Designing a nanobody against a bacterial DUF3859 domain-containing protein

The target is a bacterial DUF3859 domain-containing protein, or possibly one domain of it.

Target sequence: MAKAKAQVEIKSYGIYNLWDKDDKKLPKVQKFTSQVPAEVDIEFGFIVNIKKAKGQKIRYCVYHPNIPDKKGNVMPPFDGEEYIRNNNWDFYLGDTIWLPIEDKVGEWRMTIEIDGVEIASKTFDVNLPELDGEIGFWKRRGF

Starting nanobody, numbered sequentially rather than by an antibody scheme: QVQLQESGGGLVQPGGSLRLSCAASGTSVEDSSLGWYRQAPGKERELVASIDAQGIAHYAESVEGRFTISRDNVKNTLYLQMNSLKPEDTAMYYCRDYPRRSWGQGTQVTVSS

Co-folded model of the target and the binder:
Amino acid sequence: MAKAKAQVEIKSYGIYNLWDKDDKKLPKVQKFTSQVPAEVDIEFGFIVNIKKAKGQKIRYCVYHPNIPDKKGNVMPPFDGEEYIRNNNWDFYLGDTIWLPIEDKVGEWRMTIEIDGVEIASKTFDVNLPELDGEIGFWKRRGF
Amino acid sequence: QVQLQESGGGLVQPGGSLRLSCAASGTSVEDSSLGWYRQAPGKERELVASIDAQGIAHYAESVEGRFTISRDNVKNTLYLQMNSLKPEDTAMYYCRDYPRRSWGQGTQVTVSS
């Protein structure tokens, strides 16, 4: 017998408020966009709704634009796993821009899989802001 | 599982010093990008200092020259040395592991005359 298939919908994407992974509440979307300014503390990602999949496990990956490790080698994608808690489950996958800015510029692809099958993905372009954007951002936040 | 535990906060007079500690487990401070944030009542969290995997530190303009971020790879602990403290530095201080998006529980710093 075939199991009921998971039903997946992207509910929001783009720029979110700064978020604590251990907070029980999801972050609040601030702007729907795939164009992300390369500024410190910009939180970006997407919220997916997954139905009819309680007890299954997601694997998520964040493919970053060549962020180096201590030795200067490109780090592997950032990844993790979560069990689906109920049959109408919302999950946020995202990241925050941190220093140095330049190695965060580029394409970020975020994926969610169940049993090795991709069920959702979103791609963001992280770009340097206008000429004085980085400096302006830091001045507004006290940097 | 990444866990971060802050300590070292307290009540201090203006001009005093404190050293905050963030003990980490489930991640290595040696190879990670880490930061200190603070949040005063009614305000958003703001970045105070960060250190990348290469050991390069960055500071908020308001604390530069007064605060020093560092790590001890043996103890797997991130530090924030805070000197010349001002009443404006009063806040809950949090450490953060950027790649794993983990926060600590916070430690209170109160600077009061």
């Amino acid at each position: 017998m075939a199991k009921a298939k998971a039903q997946v919908e992207i509910k929001s994407y783009g720029i979110y408020n700064l978020w604590d992974k251990d907070d029980k509440k999801l972050p609040k979307v601030q702007k729907f966009t795939s164009q992300v300014p390369a500024e410190v503390d910009i939180e970006f990602g997407f919220i997916v709704n997954i139905k009819k999949a309680k007890g299954q496990k997601i694997r998520y990956c964040v493919y970053h634009p060549n962020i180096p490790d201590k030795k200067g080698n490109v780090m592997p994608p950032f990844d993790g796993e979560e069990y689906i808690r109920n049959n109408n489950w919302d999950f946020y996958l995202g990241d925050t821009i941190w220093l140095p800015i330049e190695d965060k510029v580029g394409e970020w692809r975020m994926t969610i899989e169940i049993d090795g099958v991709e069920i959702a993905s979103k791609t963001f372009d992280v770009n340097l802001p206008e000429l004085d954007g980085e400096i302006g951002f830091w001045k507004r936040r006290g940097f | 599982q990444v866990q971060l535990q802050e300590s070292g906060g307290g009540l201090v007079q203006p001009g005093g010093s404190l050293r905050l500690s963030c003990a980490a487990s489930g991640t290595s401070v040696e190879d990670s990008s880490l930061g200190w944030y603070r949040q005063a009542p009614g305000k958003e969290r703001e970045l105070v200092a960060s250190i990348d995997a290469q050991g390069i530190a960055h500071y908020a303009e308001s604390v530069e020259g007064r605060f020093t971020i560092s790590r001890d790879n043996v103890k797997n602990t991130l530090y924030l040395q805070m000197n010349s403290l001002k009443p404006e530095d009063t806040a809950m201080y949090y450490c953060r592991d950027y790649p794993r998006r983990s926060w600590g529980q916070g430690t209170q710093v109160t600077v009061s005359s």

All the structures and binding effects described here come from computation, and none has been measured.

What happens when the starting nanobody, our first reference, takes S33I in CDR1 together with Y98R in CDR3?

Result: Predicted binding is reduced. In the reference, the binder's Ser33 and Tyr98 both rest against target Trp98, and the serine also hydrogen-bonds to it. The model cannot place the candidate reliably. Disturbing the fit around that tryptophan is a plausible cause, but neither swap can be blamed alone, and both are dropped.

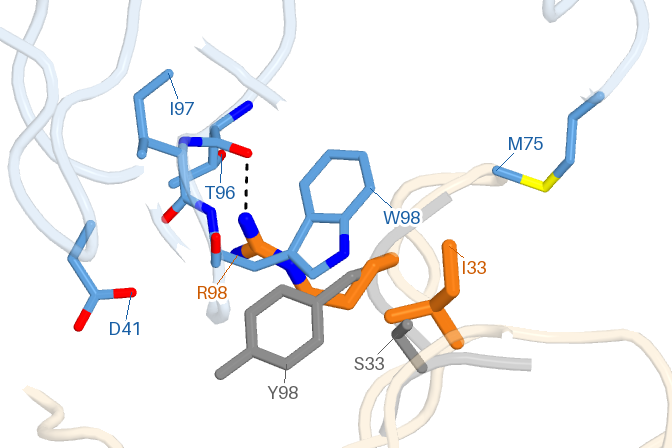
Swaps S33I and Y98R, with old side chains in gray, new ones in orange, and target residues including Met75, Thr96 and Trp98 in blue. Each close-up shows one of several predicted models, with close polar atoms joined by dashes; the text counts only contacts that most of the models share.

What does a charge reversal in CDR3, R100D, do?

Result: The candidate is less likely to bind, by the model. Binder Arg100 only grazes target Lys21, and the aspartate version has no dependable pose. An acid near a lysine might seem attractive, so the contacts do not explain this outcome. Arg100 stays.

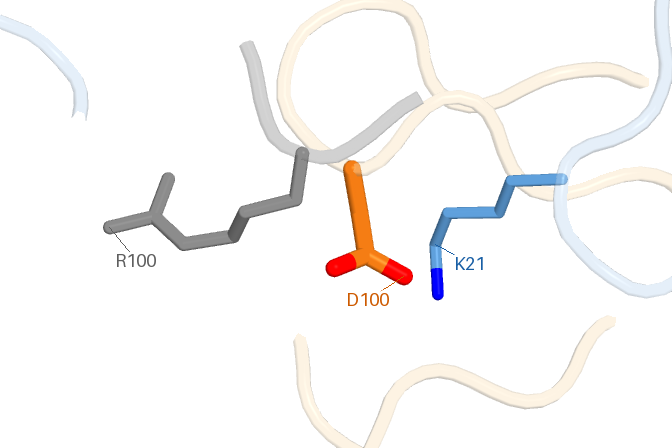
The R100D swap beside target Lys21.

How does an acid fare in CDR2, with A53D?

Result: The swap is computed to be unfavorable and is left behind. Binder Ala53 makes light contact with target Lys70, but with aspartate the model finds no clear arrangement of the complex. That faint original contact offers little explanation.

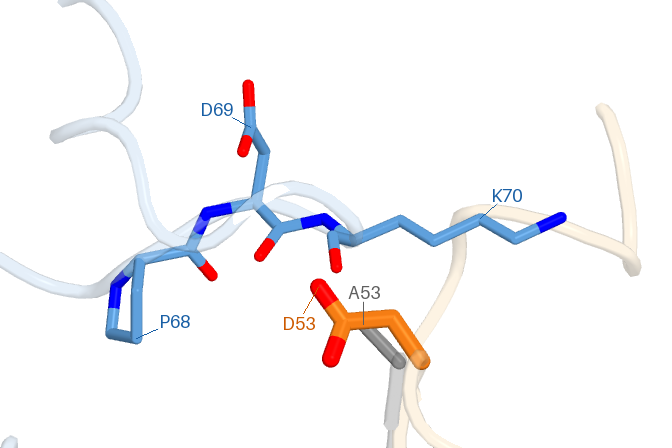
The A53D swap, overlaid on the reference pose, with target Pro68, Asp69 and Lys70.

What follows from removing an aromatic ring in CDR2 with Y59A?

Result: Predicted binding is essentially unchanged. Binder Tyr59 has no consistent partner on the target, and the alanine merely brushes target Gly142 and Phe143. The ring appears to contribute little to the interface, and the reference stands.

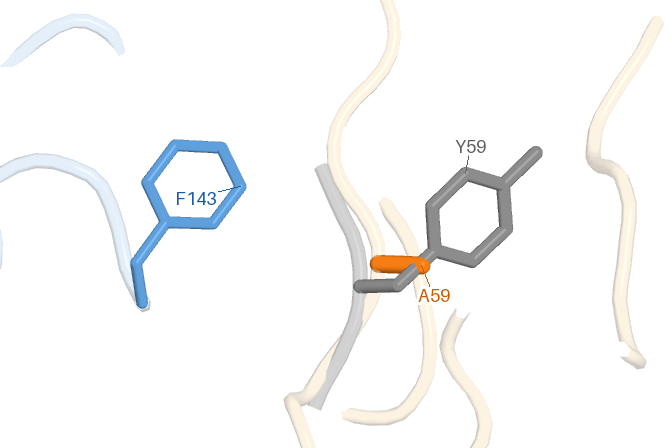
The Y59A swap with target Phe143.

And if a long basic side chain in CDR3 becomes a short polar one, R96S?

Result: The model rates binding as less likely. Binder Arg96 lies against target Thr96 and hydrogen-bonds to it, while the serine candidate cannot be positioned with confidence. Serine is probably too short to cover the same distance, and the arginine is kept.

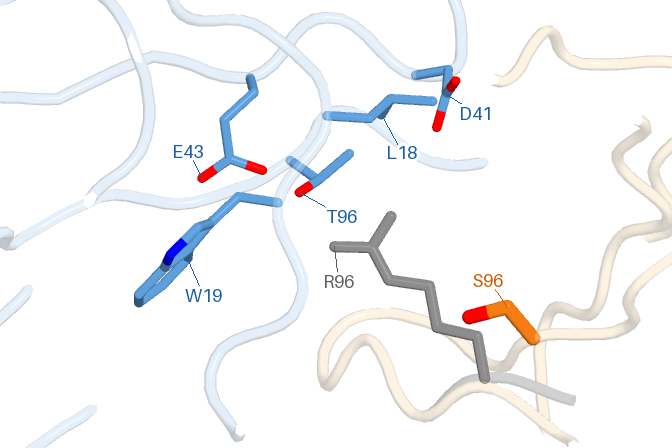
The R96S swap with target residues including Asp41, Glu43 and Thr96.

What comes of pairing G55D in CDR2 with P99R in CDR3?

Result: Predicted binding is greatly improved. Binder Pro99 sits against target Phe78. Arginine keeps that contact, extends to target Trp98 and forms a salt bridge with target Asp95, as suits a long side chain that can lie along aromatic rings and ends in a charge. Binder Asp55 lightly touches target Lys70, where glycine has no lasting contact. The contacts point toward position 99, though this candidate cannot separate the swaps. Both enter the new reference.

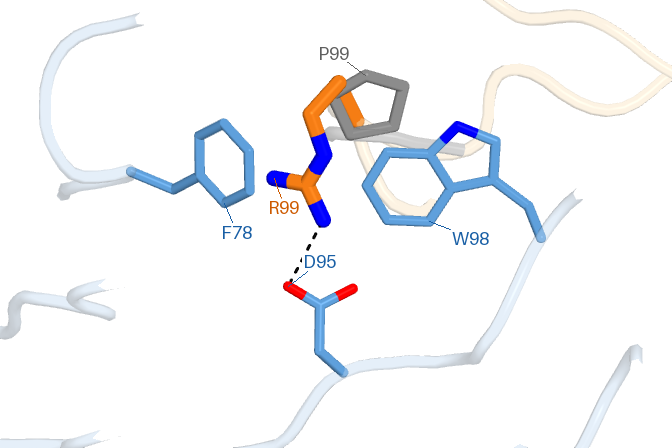
The P99R swap with target Phe78, Asp95 and Trp98.

How does this reference respond to S102D at the end of CDR3?

Result: The swap is computed to be strongly unfavorable. Binder Ser102 skims target Asp22, and the aspartate skims target Lys21 instead. Repulsion from the target's Asp20 and Asp22 is conceivable, but such slight contacts do not account for so large an effect. Ser102 remains.

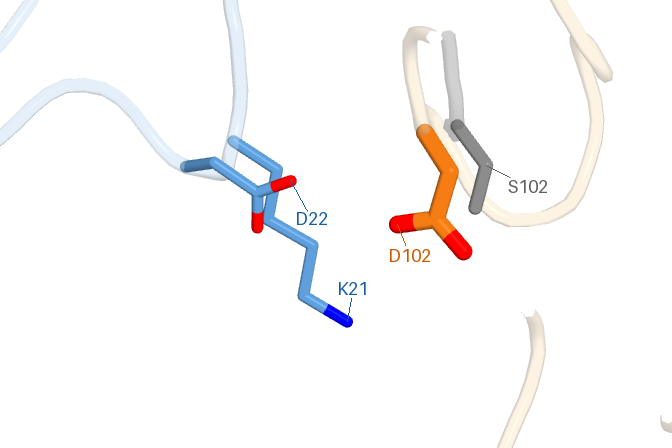
The S102D swap near target Lys21 and Asp22.

What if R99P restores the proline while binder Asp55 stays in place?

Result: The candidate is far less likely to bind, by the model. The salt bridge to target Asp95 and the packing against target Phe78 disappear, leaving only a glancing contact with target Trp98. Binder Trp103 also loses its contact with target Leu18. This isolates position 99 and shows that Asp55 alone cannot sustain the earlier gain. The reference keeps Arg99.

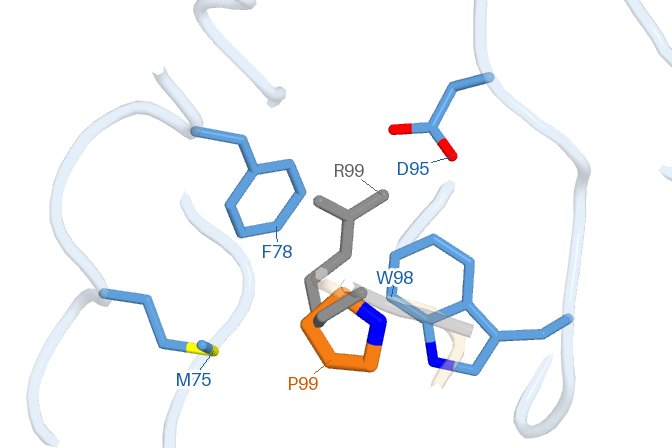
The R99P swap with target Met75, Phe78, Asp95 and Trp98.

What is the effect of replacing two acids at once, with E30N in CDR1 and D55Y in CDR2?

Result: Predicted binding is sharply reduced, and neither swap is kept. Binder Glu30 forms a salt bridge with target Lys70, and binder Asp55 just reaches the same lysine. The candidate has no trustworthy pose. Losing negative charge around Lys70 may be the cost, although the bulk of the tyrosine could also matter.

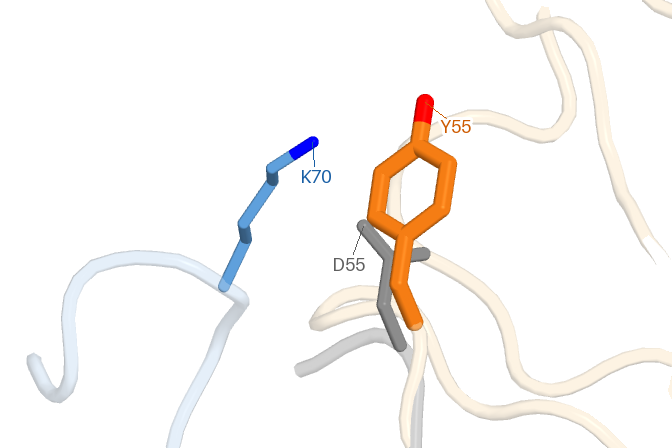
The D55Y swap, overlaid on the reference pose, beside target Lys70.

What about exchanging one ring for another in CDR2, H58Y?

Result: By the model, this candidate is much more likely to bind. Binder His58 leans on target Leu99 alone, whereas tyrosine covers both Leu99 and the adjacent Pro100. The larger ring seems to match this nonpolar stretch of target loop more fully. Tyr58 is carried forward in the new reference.

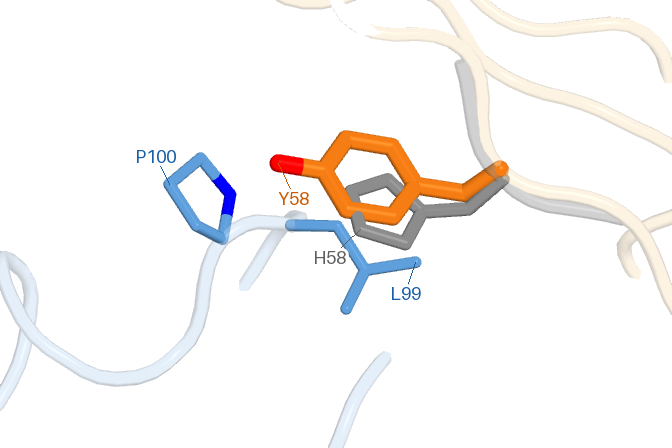
The H58Y swap with target Leu99 and Pro100.

How do two neighboring CDR2 swaps, D52K and A53I, work out?

Result: The pair is computed to be highly unfavorable. Binder Asp52 nestles against target Pro100, and binder Ala53 sits at the fringe of target Asp69 and Lys70. After the swaps, the model settles on no convincing complex. Added bulk or a positive charge near target Lys70 could be responsible, but the two swaps cannot be told apart. The reference holds.

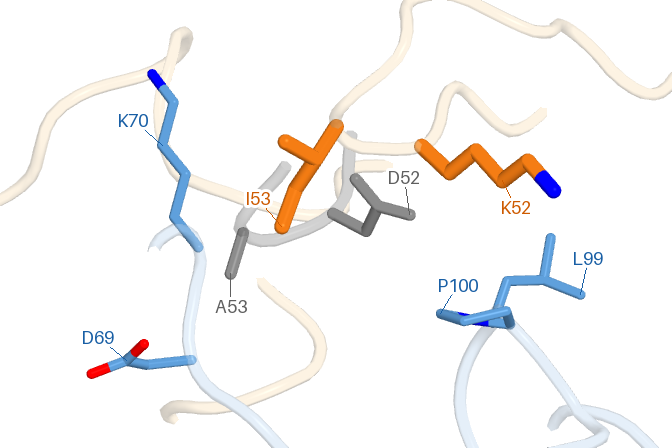
Swaps D52K and A53I with target Asp69, Lys70, Leu99 and Pro100.

What happens when S50G in CDR2 accompanies R99P?

Result: Predicted binding falls steeply, and the candidate's placement is uncertain. Binder Ser50 has only a marginal contact with target Leu99, while binder Arg99 engages target Phe78, Asp95 and Trp98. Since R99P alone is already very costly, it may explain the whole drop, and the effect of glycine remains unknown. Both swaps are discarded.

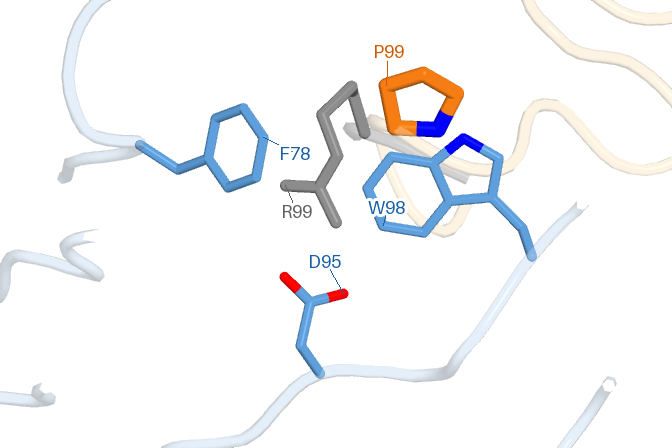
The R99P swap with target Phe78, Asp95 and Trp98.

What does a proline do in CDR1, as S33P?

Result: Predicted binding is improved. Binder Ser33 both touches and hydrogen-bonds to target Trp98, and proline keeps the packing while giving up the bond. That bond is therefore dispensable here, and its loss is unlikely to be the whole story of the earlier S33I and Y98R pair. Proline's compact ring may suit the face of the tryptophan, or it may steady the loop. This candidate becomes the reference.

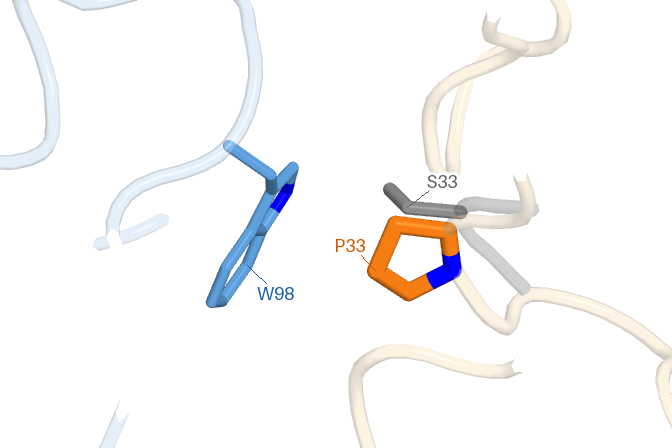
The S33P swap beside target Trp98.

And if binder position 50 takes a long, charged side chain, S50R?

Result: The model makes this candidate far less likely to bind. The small serine only just meets target Leu99, and with arginine no reliable pose emerges. There may be too little room for a bulky, charged group beside that nonpolar residue. Ser50 is retained.

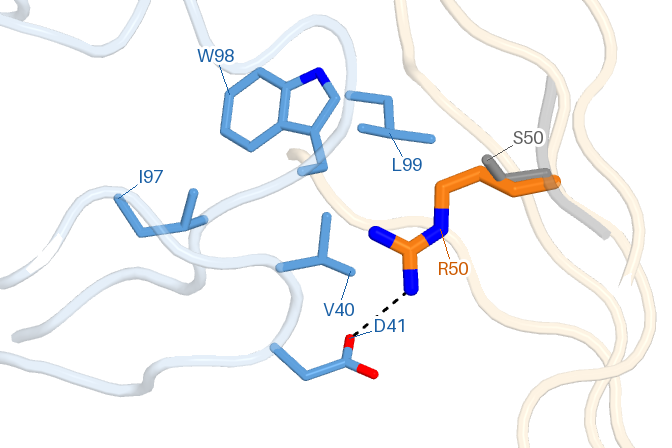
The S50R swap with target residues including Val40, Asp41 and Leu99.

How does an aromatic side chain compare at binder position 99, with R99Y?

Result: Predicted binding is about the same. Tyrosine gives up the salt bridge to target Asp95, but still lies against target Phe78 and Trp98 and adds target Met75. Nearby, binder Arg101 gains a hydrogen bond to the backbone of target Gly94 and stops packing against target Lys21. Taken together, proline, arginine and tyrosine suggest that covering the two target rings matters more than charge itself. Arg99 stays in the reference.

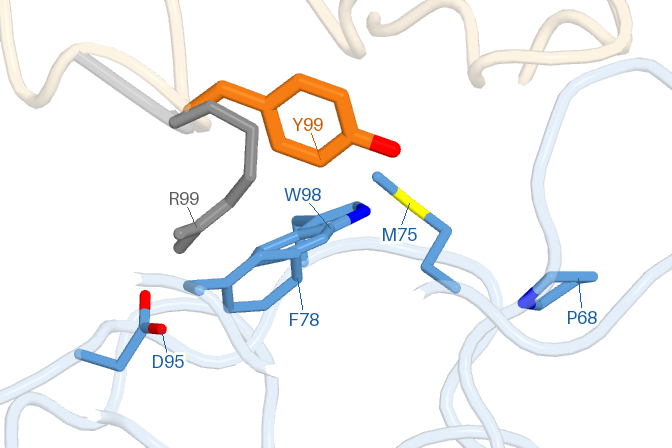
The R99Y swap with target residues including Met75, Phe78, Asp95 and Trp98.

What does a polar amide do in CDR2, with Y59Q?

Result: The swap is computed to be neutral and is not adopted. Neither tyrosine nor glutamine holds a regular contact with the target. This agrees with the alanine candidate and suggests that binder position 59 lies outside the working interface.

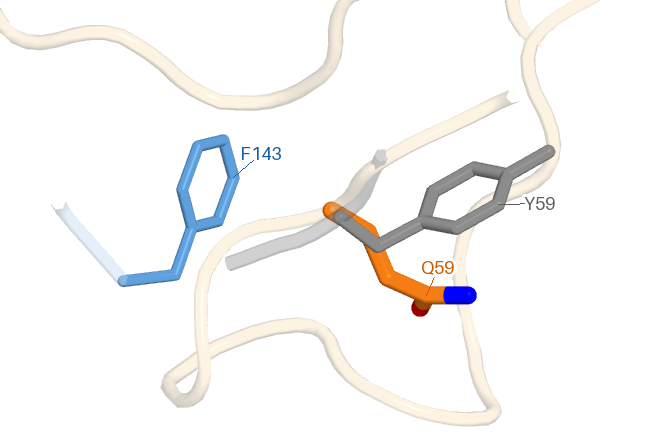
The Y59Q swap with target Phe143.

What about glutamate at binder position 53, A53E?

Result: The candidate is about as likely to bind as the reference, by the model. Binder Ala53 lightly borders target Pro68, Asp69, Lys70 and Met75, whereas glutamate reaches target Trp98, lying against it and forming a hydrogen bond. Binder Arg101 gains a bond to the backbone of target Gly94, but binder Trp103 loses its packing with target Leu18, so gains and losses may cancel. The contrast with A53D could reflect glutamate's longer reach or the changed reference. Ala53 is kept.

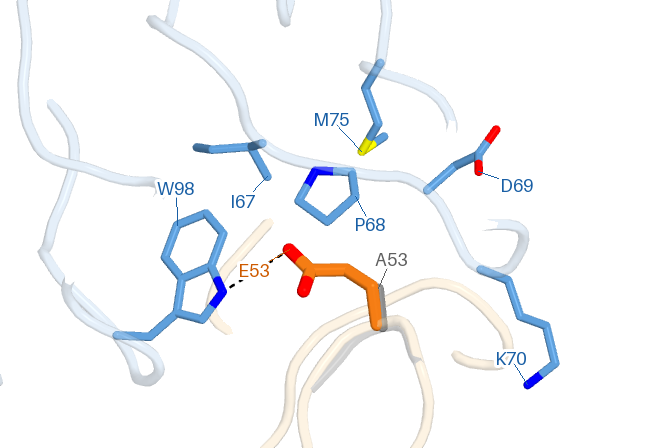
The A53E swap with target residues including Pro68, Asp69, Lys70, Met75 and Trp98.

The best design overall carries S33P, G55D, H58Y and P99R. Its predicted binding is greatly improved over the start, and its interface is modelled with confidence.

Final sequence: QVQLQESGGGLVQPGGSLRLSCAASGTSVEDSPLGWYRQAPGKERELVASIDAQDIAYYAESVEGRFTISRDNVKNTLYLQMNSLKPEDTAMYYCRDYRRRSWGQGTQVTVSS

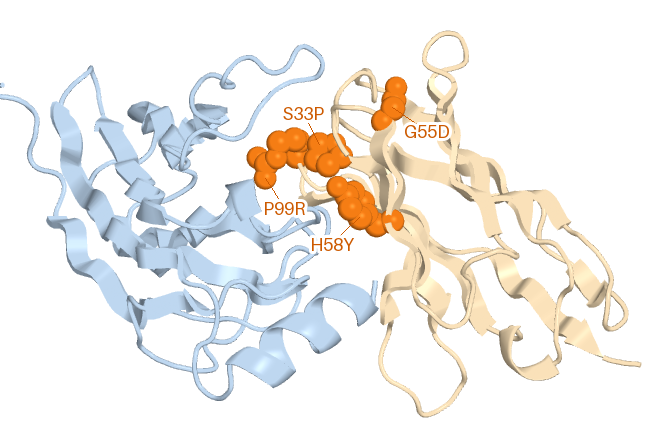
The whole final complex, with the target in pale blue, the binder in pale orange, and side chains that differ from the start as orange spheres.

What, then, does this target want from a binder? The predictions favor covering its aromatic and nonpolar residues Phe78, Trp98, Leu99 and Pro100. On the binder, that means a large side chain at 99, either arginine or tyrosine, a compact proline at 33, and tyrosine rather than histidine at 58. Binder Tyr98 and Asp52 also meet this surface, although neither is tested alone.

Around that patch, the predictions favor keeping the polar partners. Binder Arg96 bonds to target Thr96 and, in the final design, pairs with target Asp41. Acidic binder residues appear to suit target Lys70, with Asp31 supplying the final salt bridge. Binder Arg101 pairs with target Glu43, while framework Tyr37 meets target Asp41 and framework Trp103 lies along the target loop from Leu18 to Asp20, though no swap probes these contacts.

The predictions disfavor proline at binder position 99, serine at 96 and arginine at 50, as well as the pairs S33I with Y98R, E30N with D55Y, and D52K with A53I. They also disfavor aspartate at 53, 100 or 102, so a nearby target lysine is not reason enough to add an acid. Glutamate at 53 and alanine or glutamine at 59 are tolerated, with no predicted gain.